Q: What is the target?

A: It is the ribosome hibernation promoting factor from Verrucomicrobiaceae. The site is a sheet face and its adjoining loops.

Q: The target sequence is: MQLHLSPRNLKLTAAIHQYAAEKVLHLEDLAEEIMAAHVVLINDEAARAQKKFTVKAHLAVPGPDIHAQESGEDLYAALDKVTAKLARQLRKRHTALIDKKRQKKQRLKEAAKKRGA

The starting 88-residue minibinder is: MSELERFFREFERLLRSERFEDPRYRRALARKYRERKEELRREAEREGFGGAFSFLVRLAELPDEEMVEFLRRLWRKFFEYYLRRKRQ

Folding the sequences together gives this model.
Amino acid sequence: MQLHLSPRNLKLTAAIHQYAAEKVLHLEDLAEEIMAAHVVLINDEAARAQKKFTVKAHLAVPGPDIHAQESGEDLYAALDKVTAKLARQLRKRHTALIDKKRQKKQRLKEAAKKRGA
Amino acid sequence: MSELERFFREFERLLRSERFEDPRYRRALARKYRERKEELRREAEREGFGGAFSFLVRLAELPDEEMVEFLRRLWRKFFEYYLRRKRQ
Repeated sequence: MQLHLSPRNLKLTAAIHQYAAEKVLHLEDLAEEIMAAHVVLINDEAARAQKKFTVKAHLAVPGPDIHAQESGEDLYAALDKVTAKLARQLRKRHTALIDKKRQKKQRLKEAAKKRGA
Repeated sequence: MSELERFFREFERLLRSERFEDPRYRRALARKYRERKEELRREAEREGFGGAFSFLVRLAELPDEEMVEFLRRLWRKFFEYYLRRKRQ
């Protein structure tokens, strides 16, 4: 997976980079088809303390768009929330793909029965 | 050839040019392609490529010069994926 982090009004330290990379790259455990990820890290000086940091993430996968956004007073906590949301979407996508394969296999079995197999 | 496939080939030439590194040029391209973008998005959605198309368009509209290299690495990969899916 190709990963890019885009800071906005904050310094992208090695610690932030490493933490974000580890959290996002672990999403590959849930899907083999993640081609890229883009994560925007925002320090919003005008926001209330509870929404000081915003994290926006997008995953490039086949099919519908997968993305999430969270805000918080702690950047690392906002990253955790975003990656948890992405993980839930990836699990739902995986389940849907498995069900689709199972239904196709069952239709092929039923079609073979009708033709006298 | 589909309009989406034609766009992928056409935009690849623009993406590889040195002018594409200039954010003023990228902004002008975004204006030029604004009307075509919605039709291309609908075509991509019909072919199951809507999310990937939206991802690429969003990157191309960002002002950061560093995004140009990220986009260049991804463009060929995404286009090859699109072509493979279409043939299946």

How do they meet?

A: Binder helices 3 and 4 cover target strands bearing Gln2, His4, Met35, Ala36, His38, His58 and Ala60. All structures and binding outcomes here are computed, not measured.

Q: Binder Leu74 rests on target Gln2 and Ala36. True or false: L74I would cost some binding.

A: False; predicted binding improves, and this variant becomes the reference. Ile74 keeps both contacts, and binder Phe70 gains target Leu3, perhaps because isoleucine's branching reseats helix 4.

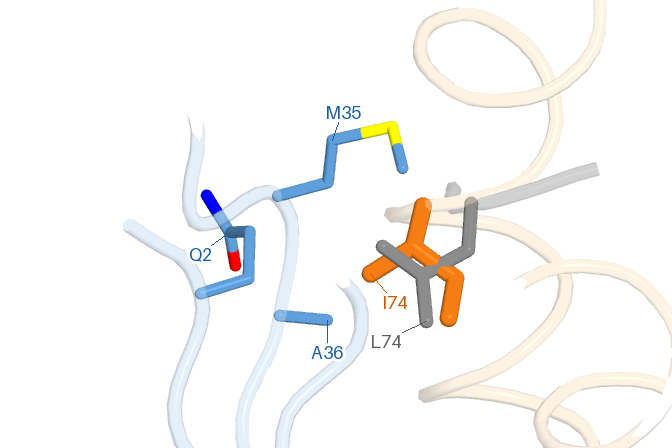
L74I beside target Gln2, Met35 and Ala36, with the old side chain gray, the new orange and the target blue. Dashes in these pictures mark polar contacts in a single prediction; a bond that most other predictions lack is treated as absent in the text.

Q: Binder Phe55 covers target residues 36–38 and 58–60, Leu62 grazes target His38, and Tyr81 meets target Met35 and Pro62. Does F55N/L62V/Y81F weaken the interaction?

A: Yes, greatly in the prediction, leaving no reliable pose. Small, polar asparagine probably cannot replace the central ring, though no mutation is isolated.

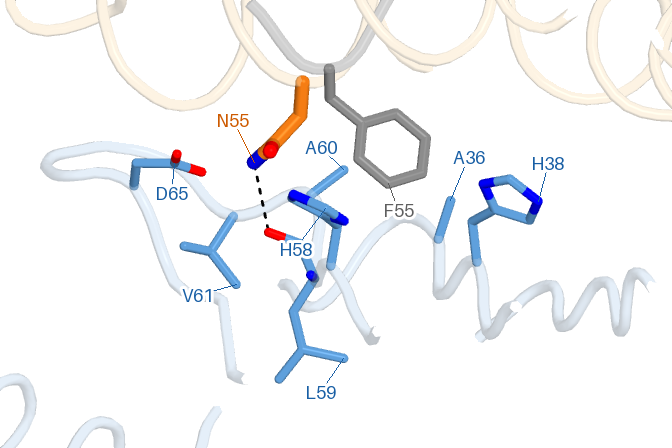
F55N with target Ala36, His38, His58 and Ala60.

Q: Binder Ala52 skims target Met35 and Val61, while binder Phe79 has no steady contact. Should A52T/F79L be avoided?

A: Not necessarily; it is predicted to be neutral, so the reference stays. Thr52 lies against target Met35 and hydrogen-bonds to the target Val61 backbone, without evident benefit.

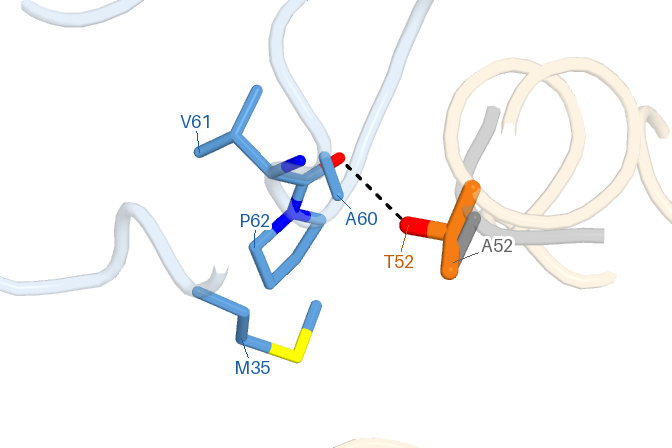
A52T with target Met35 and Val61.

Q: Binder Gly48 and Gly51 form backbone hydrogen bonds with target Gly63, and binder Arg58 touches target His38 and His58. What happens to binding with G48I/G51N/R58T?

A: Predicted binding falls steeply, with no convincing placement. Replacing glycines may distort the backbone, and threonine lacks arginine's reach, but these effects are inseparable here.

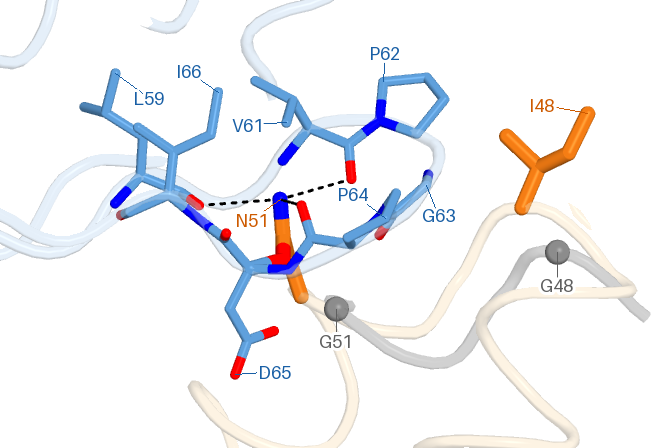
G51N and G48I near target Pro62, Gly63 and Pro64.

Q: Binder Leu62 brushes target His38, Lys77 brushes target Met35, and Tyr81 meets target Met35 and Pro62. Does L62I/K77M/Y81F impair binding?

A: No; modelled binding is intact, and the reference stands. Met77 settles on target Met35 and Phe81 keeps the ring's contacts, while Ile74 loses target Ala36. These shifts may cancel.

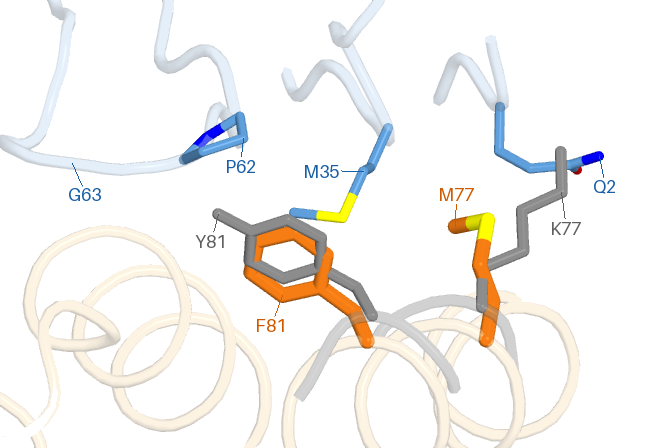
Y81F and K77M with target Met35 and Pro62.

Q: Binder Phe55 spans the sheet, Leu59 touches target His38, and Met67 touches target His4 and His38. True or false: F55N/L59T/M67Y would cost binding.

A: True, the predicted loss is large, and no dependable complex emerges. Stripping hydrophobic cover from around target His38 is a plausible cause.

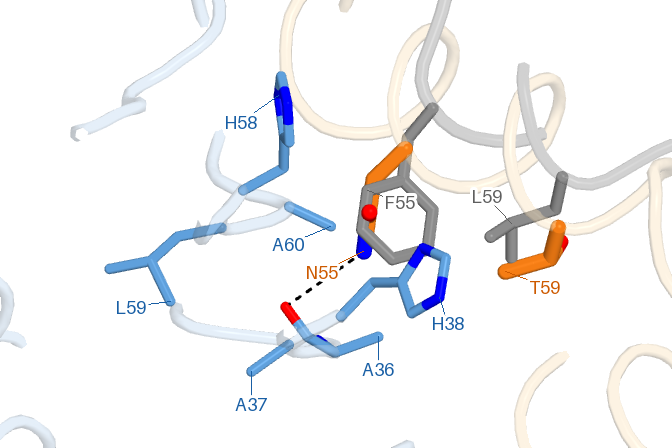
F55N and L59T with target Ala36, His38 and His58.

Q: Binder Val57 has no steady contact, Arg58 meets target His38 and His58, and Tyr81 meets target Met35 and Pro62. Does V57R/R58Y/Y81F weaken the interaction?

A: No, it is predicted to tighten, making this the reference. Tyr58 lies against both histidines and hydrogen-bonds to target His38. Binder Ser54 gains bonds to target Asp65, while the glycines release target Gly63. This variant alone cannot apportion credit.

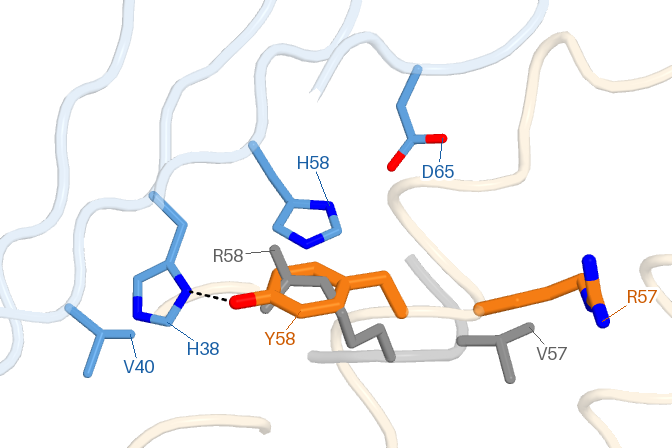
R58Y and V57R with target His38, His58 and Asp65.

Q: With binder Tyr58 on those histidines and Phe81 on target Met35 and Pro62, should the reversal Y58R/F81Y be avoided?

A: No, it boosts predicted binding and becomes the reference. Arg58 now forms a salt bridge with target Asp65, and Tyr81 hydrogen-bonds to the target Gly63 backbone. Only V57R separates this from the L74I variant, so Arg57 appears to help, perhaps indirectly, since it has no steady target contact.

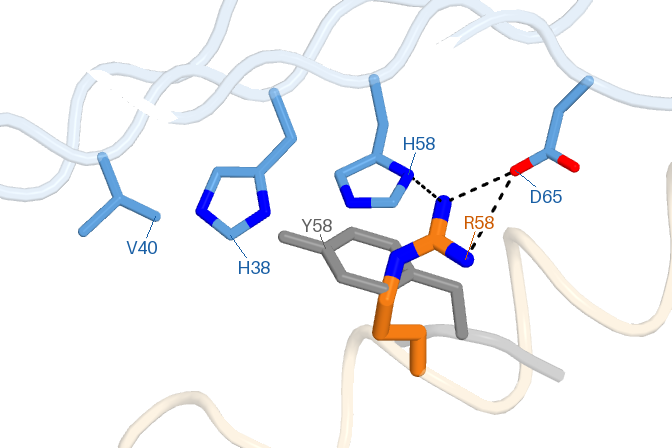
Y58R with target His38, His58 and Asp65.

Q: Binder Leu14 and Phe49 lack steady contacts, whereas Phe55 covers the sheet's center. What happens with L14E/F49Y/F55M?

A: Computed binding drops sharply, and the pose is uncertain. Methionine may fill the flat patch poorly, though the other mutations could disturb the binder's fold.

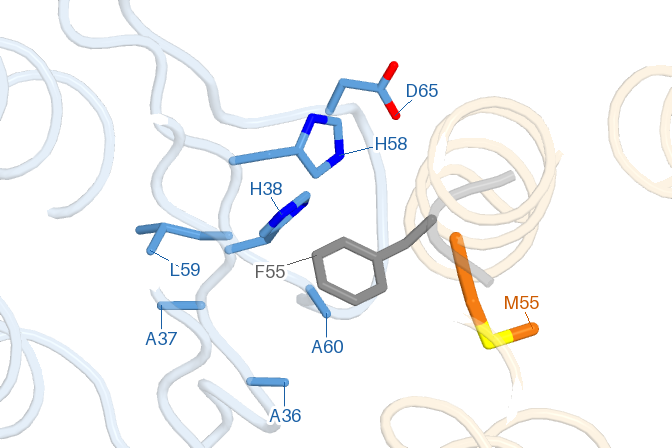
F55M with target Ala36, His38, His58 and Ala60.

Q: Binder Phe79 has no lasting target partner. Does F79L alone impair binding?

A: No; predicted binding holds, and the reference is unchanged. Leucine likewise stays out of the interface.

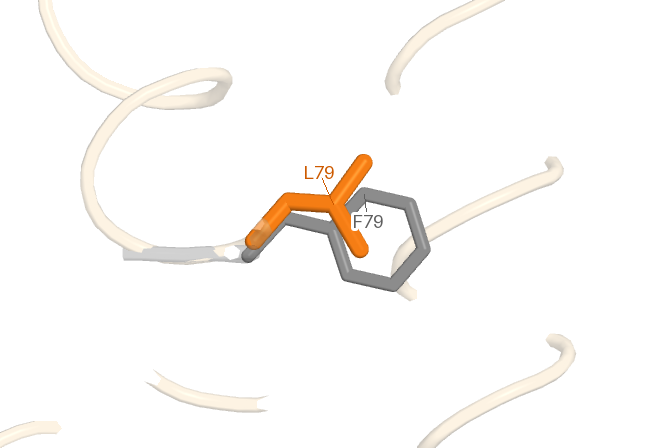
F79L, with no target residue close enough to draw.

Q: Binder Arg58 engages target His58 and Asp65. True or false: R58S would cost binding.

A: True, much predicted binding is lost. Serine still touches target His58 and hydrogen-bonds to target His38, but the salt bridge disappears, suggesting that charge and reach matter here.

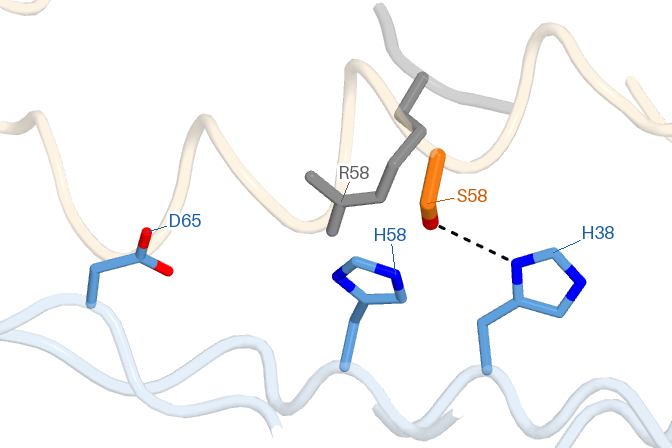
R58S with target His38, His58 and Asp65.

Q: Binder Glu43 has no steady contact, and Ala52 grazes target Met35 and Gly63. Does E43L/A52T weaken the interaction?

A: No, the modelled interaction is essentially unaffected, and neither mutation is kept. Leu43 finds no partner and Thr52 only skims target Gly63 and Asp65, so both seem peripheral.

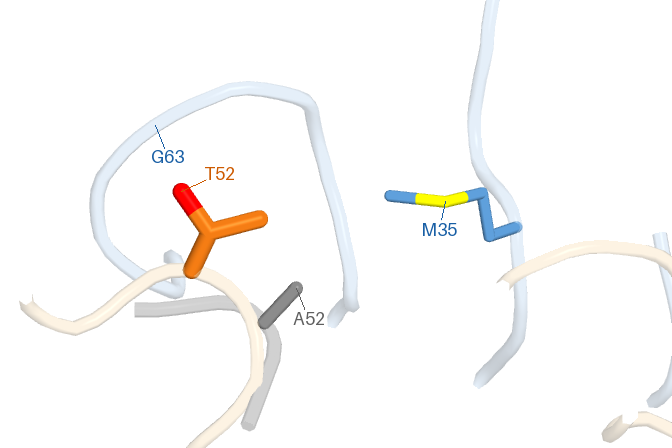
A52T with target Met35 and Gly63.

Q: Binder Gly51 now just brushes target Gly63, Pro64 and Asp65. Should G51E be avoided?

A: Not necessarily; the prediction is neutral, and the reference stays. Glu51 hardly touches the target loop. New hydrogen bonds to target Asp65 and Ser6 may offset the one binder Tyr81 loses.

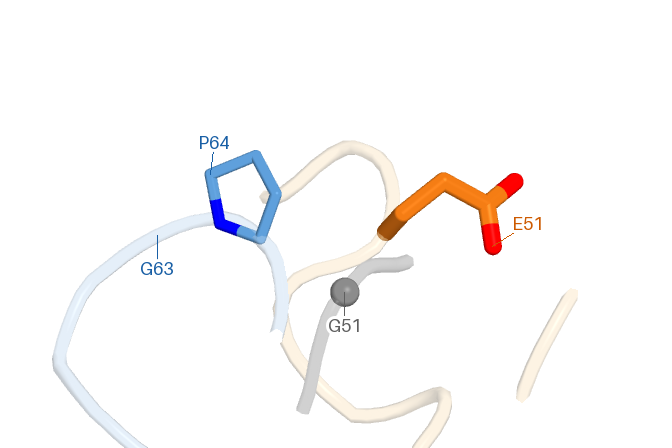
G51E with target Gly63 and Pro64.

Q: Binder Gly51 borders that loop, Arg58 pairs with target Asp65, and Arg84 with target Glu33. What happens with G51W/R58Y/R84N?

A: Binding is expected to fall a long way. Trp51 reaches target Met35, Val61 and Pro62, but both salt bridges vanish, which may outweigh the added packing.

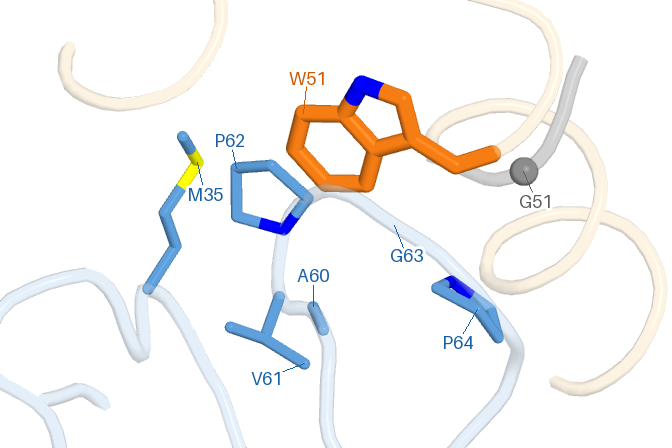
G51W with target Met35, Val61 and Pro62.

Q: Binder Leu62 sits on target His4 and His38, and binder Phe70 on target Gln2, Leu3 and His4. Does L62Y/F70Q impair binding?

A: Yes, predicted binding is badly impaired, with no trustworthy pose. Glutamine may lose the ring's broad contact with the strand, or tyrosine may crowd the histidines.

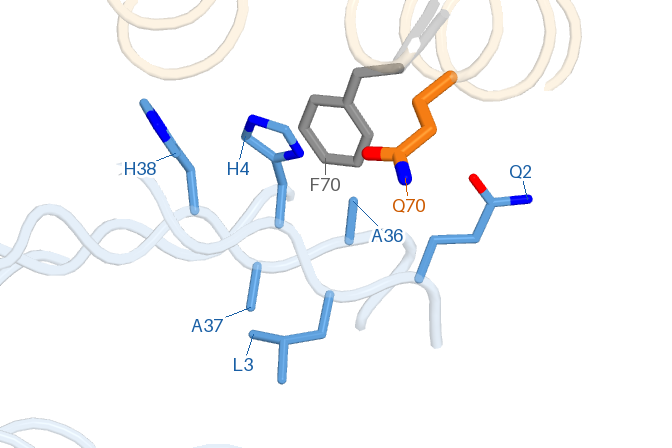
F70Q with target Gln2, Leu3 and His4.

Q: Binder Ser54 has no steady partner, Leu62 covers those histidines, and Tyr81 meets target Met35, Pro62 and Gly63. True or false: S54E/L62F/Y81E would cost binding.

A: True, the computed loss is large. Phe62 shifts onto target Arg8, His38 and Val40, Glu81 lacks tyrosine's hydrogen bond, and binder Arg84 loses its salt bridge. Glu54 might also repel target Asp65, so the cause remains open.

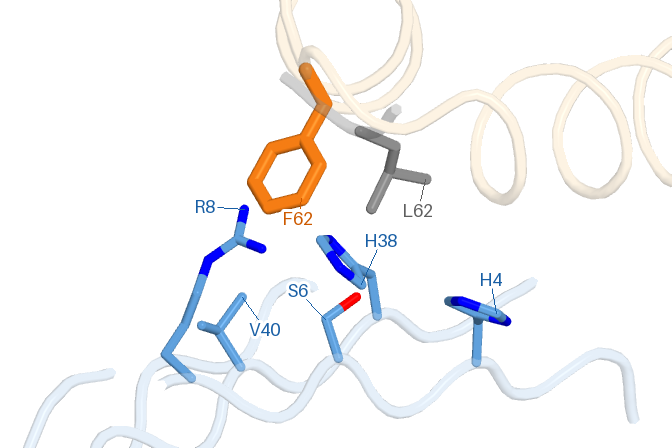
L62F with target His4, Arg8, His38 and Val40.

Q: Binder Phe55 covers the central strands, Arg58 engages target His58 and Asp65, and Phe78 rests on target Met35, Ala36 and Ala60. Does F55Y/R58L/F78V weaken the interaction?

A: Yes, severely in the prediction, and no clear binding mode remains. A buried hydroxyl, a lost charge and a cavity left by valine could each contribute.

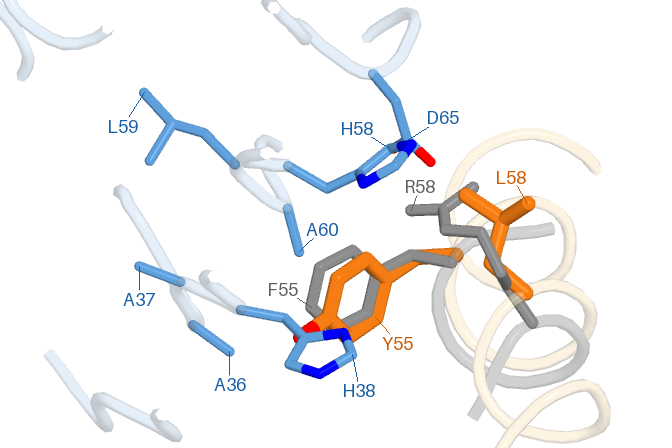
F55Y and R58L with target His38, His58 and Asp65.

Q: Binder Leu59 only grazes target His38. Should L59Y be avoided?

A: Yes, predicted binding plunges, without a reliable pose. So light a contact does not explain this; perhaps the ring has no room.

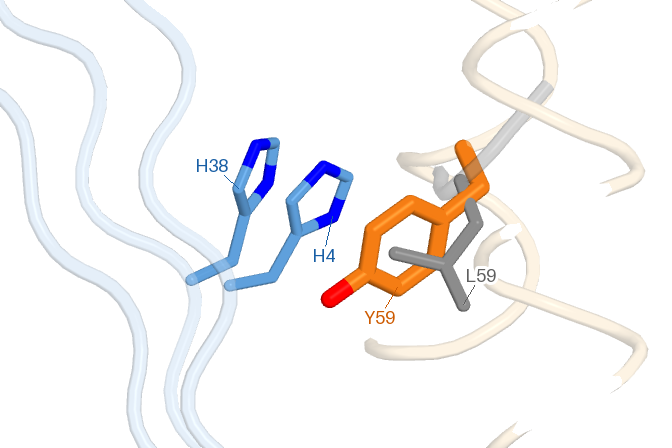
L59Y with target His4 and His38.

Q: Binder Leu62 lies against target His4 and His38. What happens with L62K?

A: Predicted binding goes far down, and the placement is doubtful. Burying a charge against the histidines is probably costly.

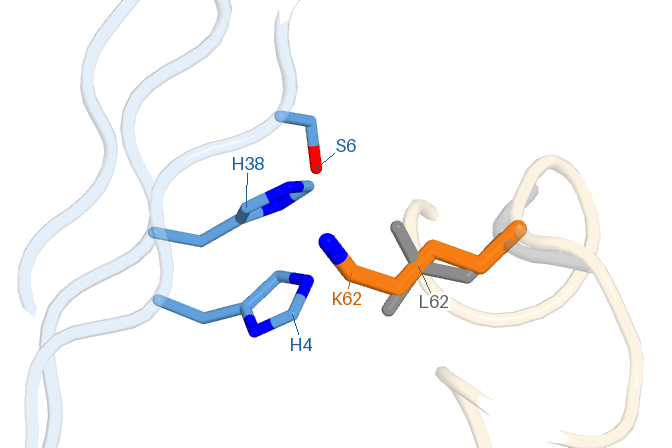
L62K laid onto the reference pose, with target His4, Ser6 and His38.

Q: Which design is best overall?

A: The variant carrying V57R and L74I, predicted to bind far better than the start, with a confidently modelled interface: MSELERFFREFERLLRSERFEDPRYRRALARKYRERKEELRREAEREGFGGAFSFLRRLAELPDEEMVEFLRRIWRKFFEYYLRRKRQ

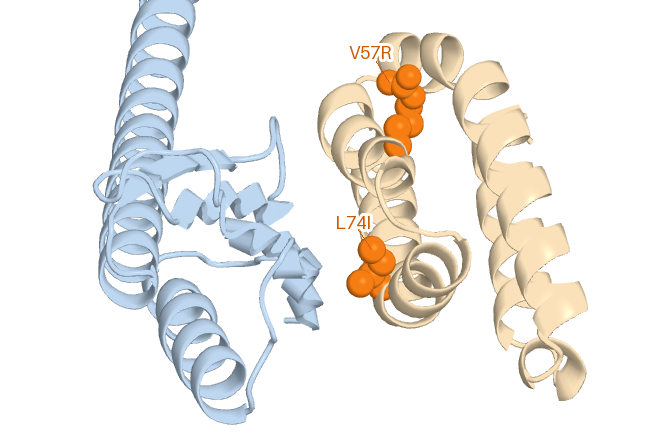
The whole complex, target pale blue and binder pale orange, with Arg57 and Ile74 as orange spheres.

Q: What does this target want from a binder?

A: The predictions favor hydrophobic cover for its sheet: binder Phe55 at the center, Phe70 and Ile74 along the target's first strand, Phe78 and Tyr81 around target Met35, and leucine-sized side chains at binder positions 59 and 62. Support for the aromatics comes from contacts and combined mutations only. At the rim, the predictions favor binder Arg58 facing target Asp65, with Arg57 beside it on the helix, and possibly Arg84 facing target Glu33.

Binder positions 43, 52 and 79 tolerate the mutations tried, and 51 accepts glutamate. The predictions argue against serine at 58, tyrosine at 59, lysine at 62, and combinations that replace Phe55.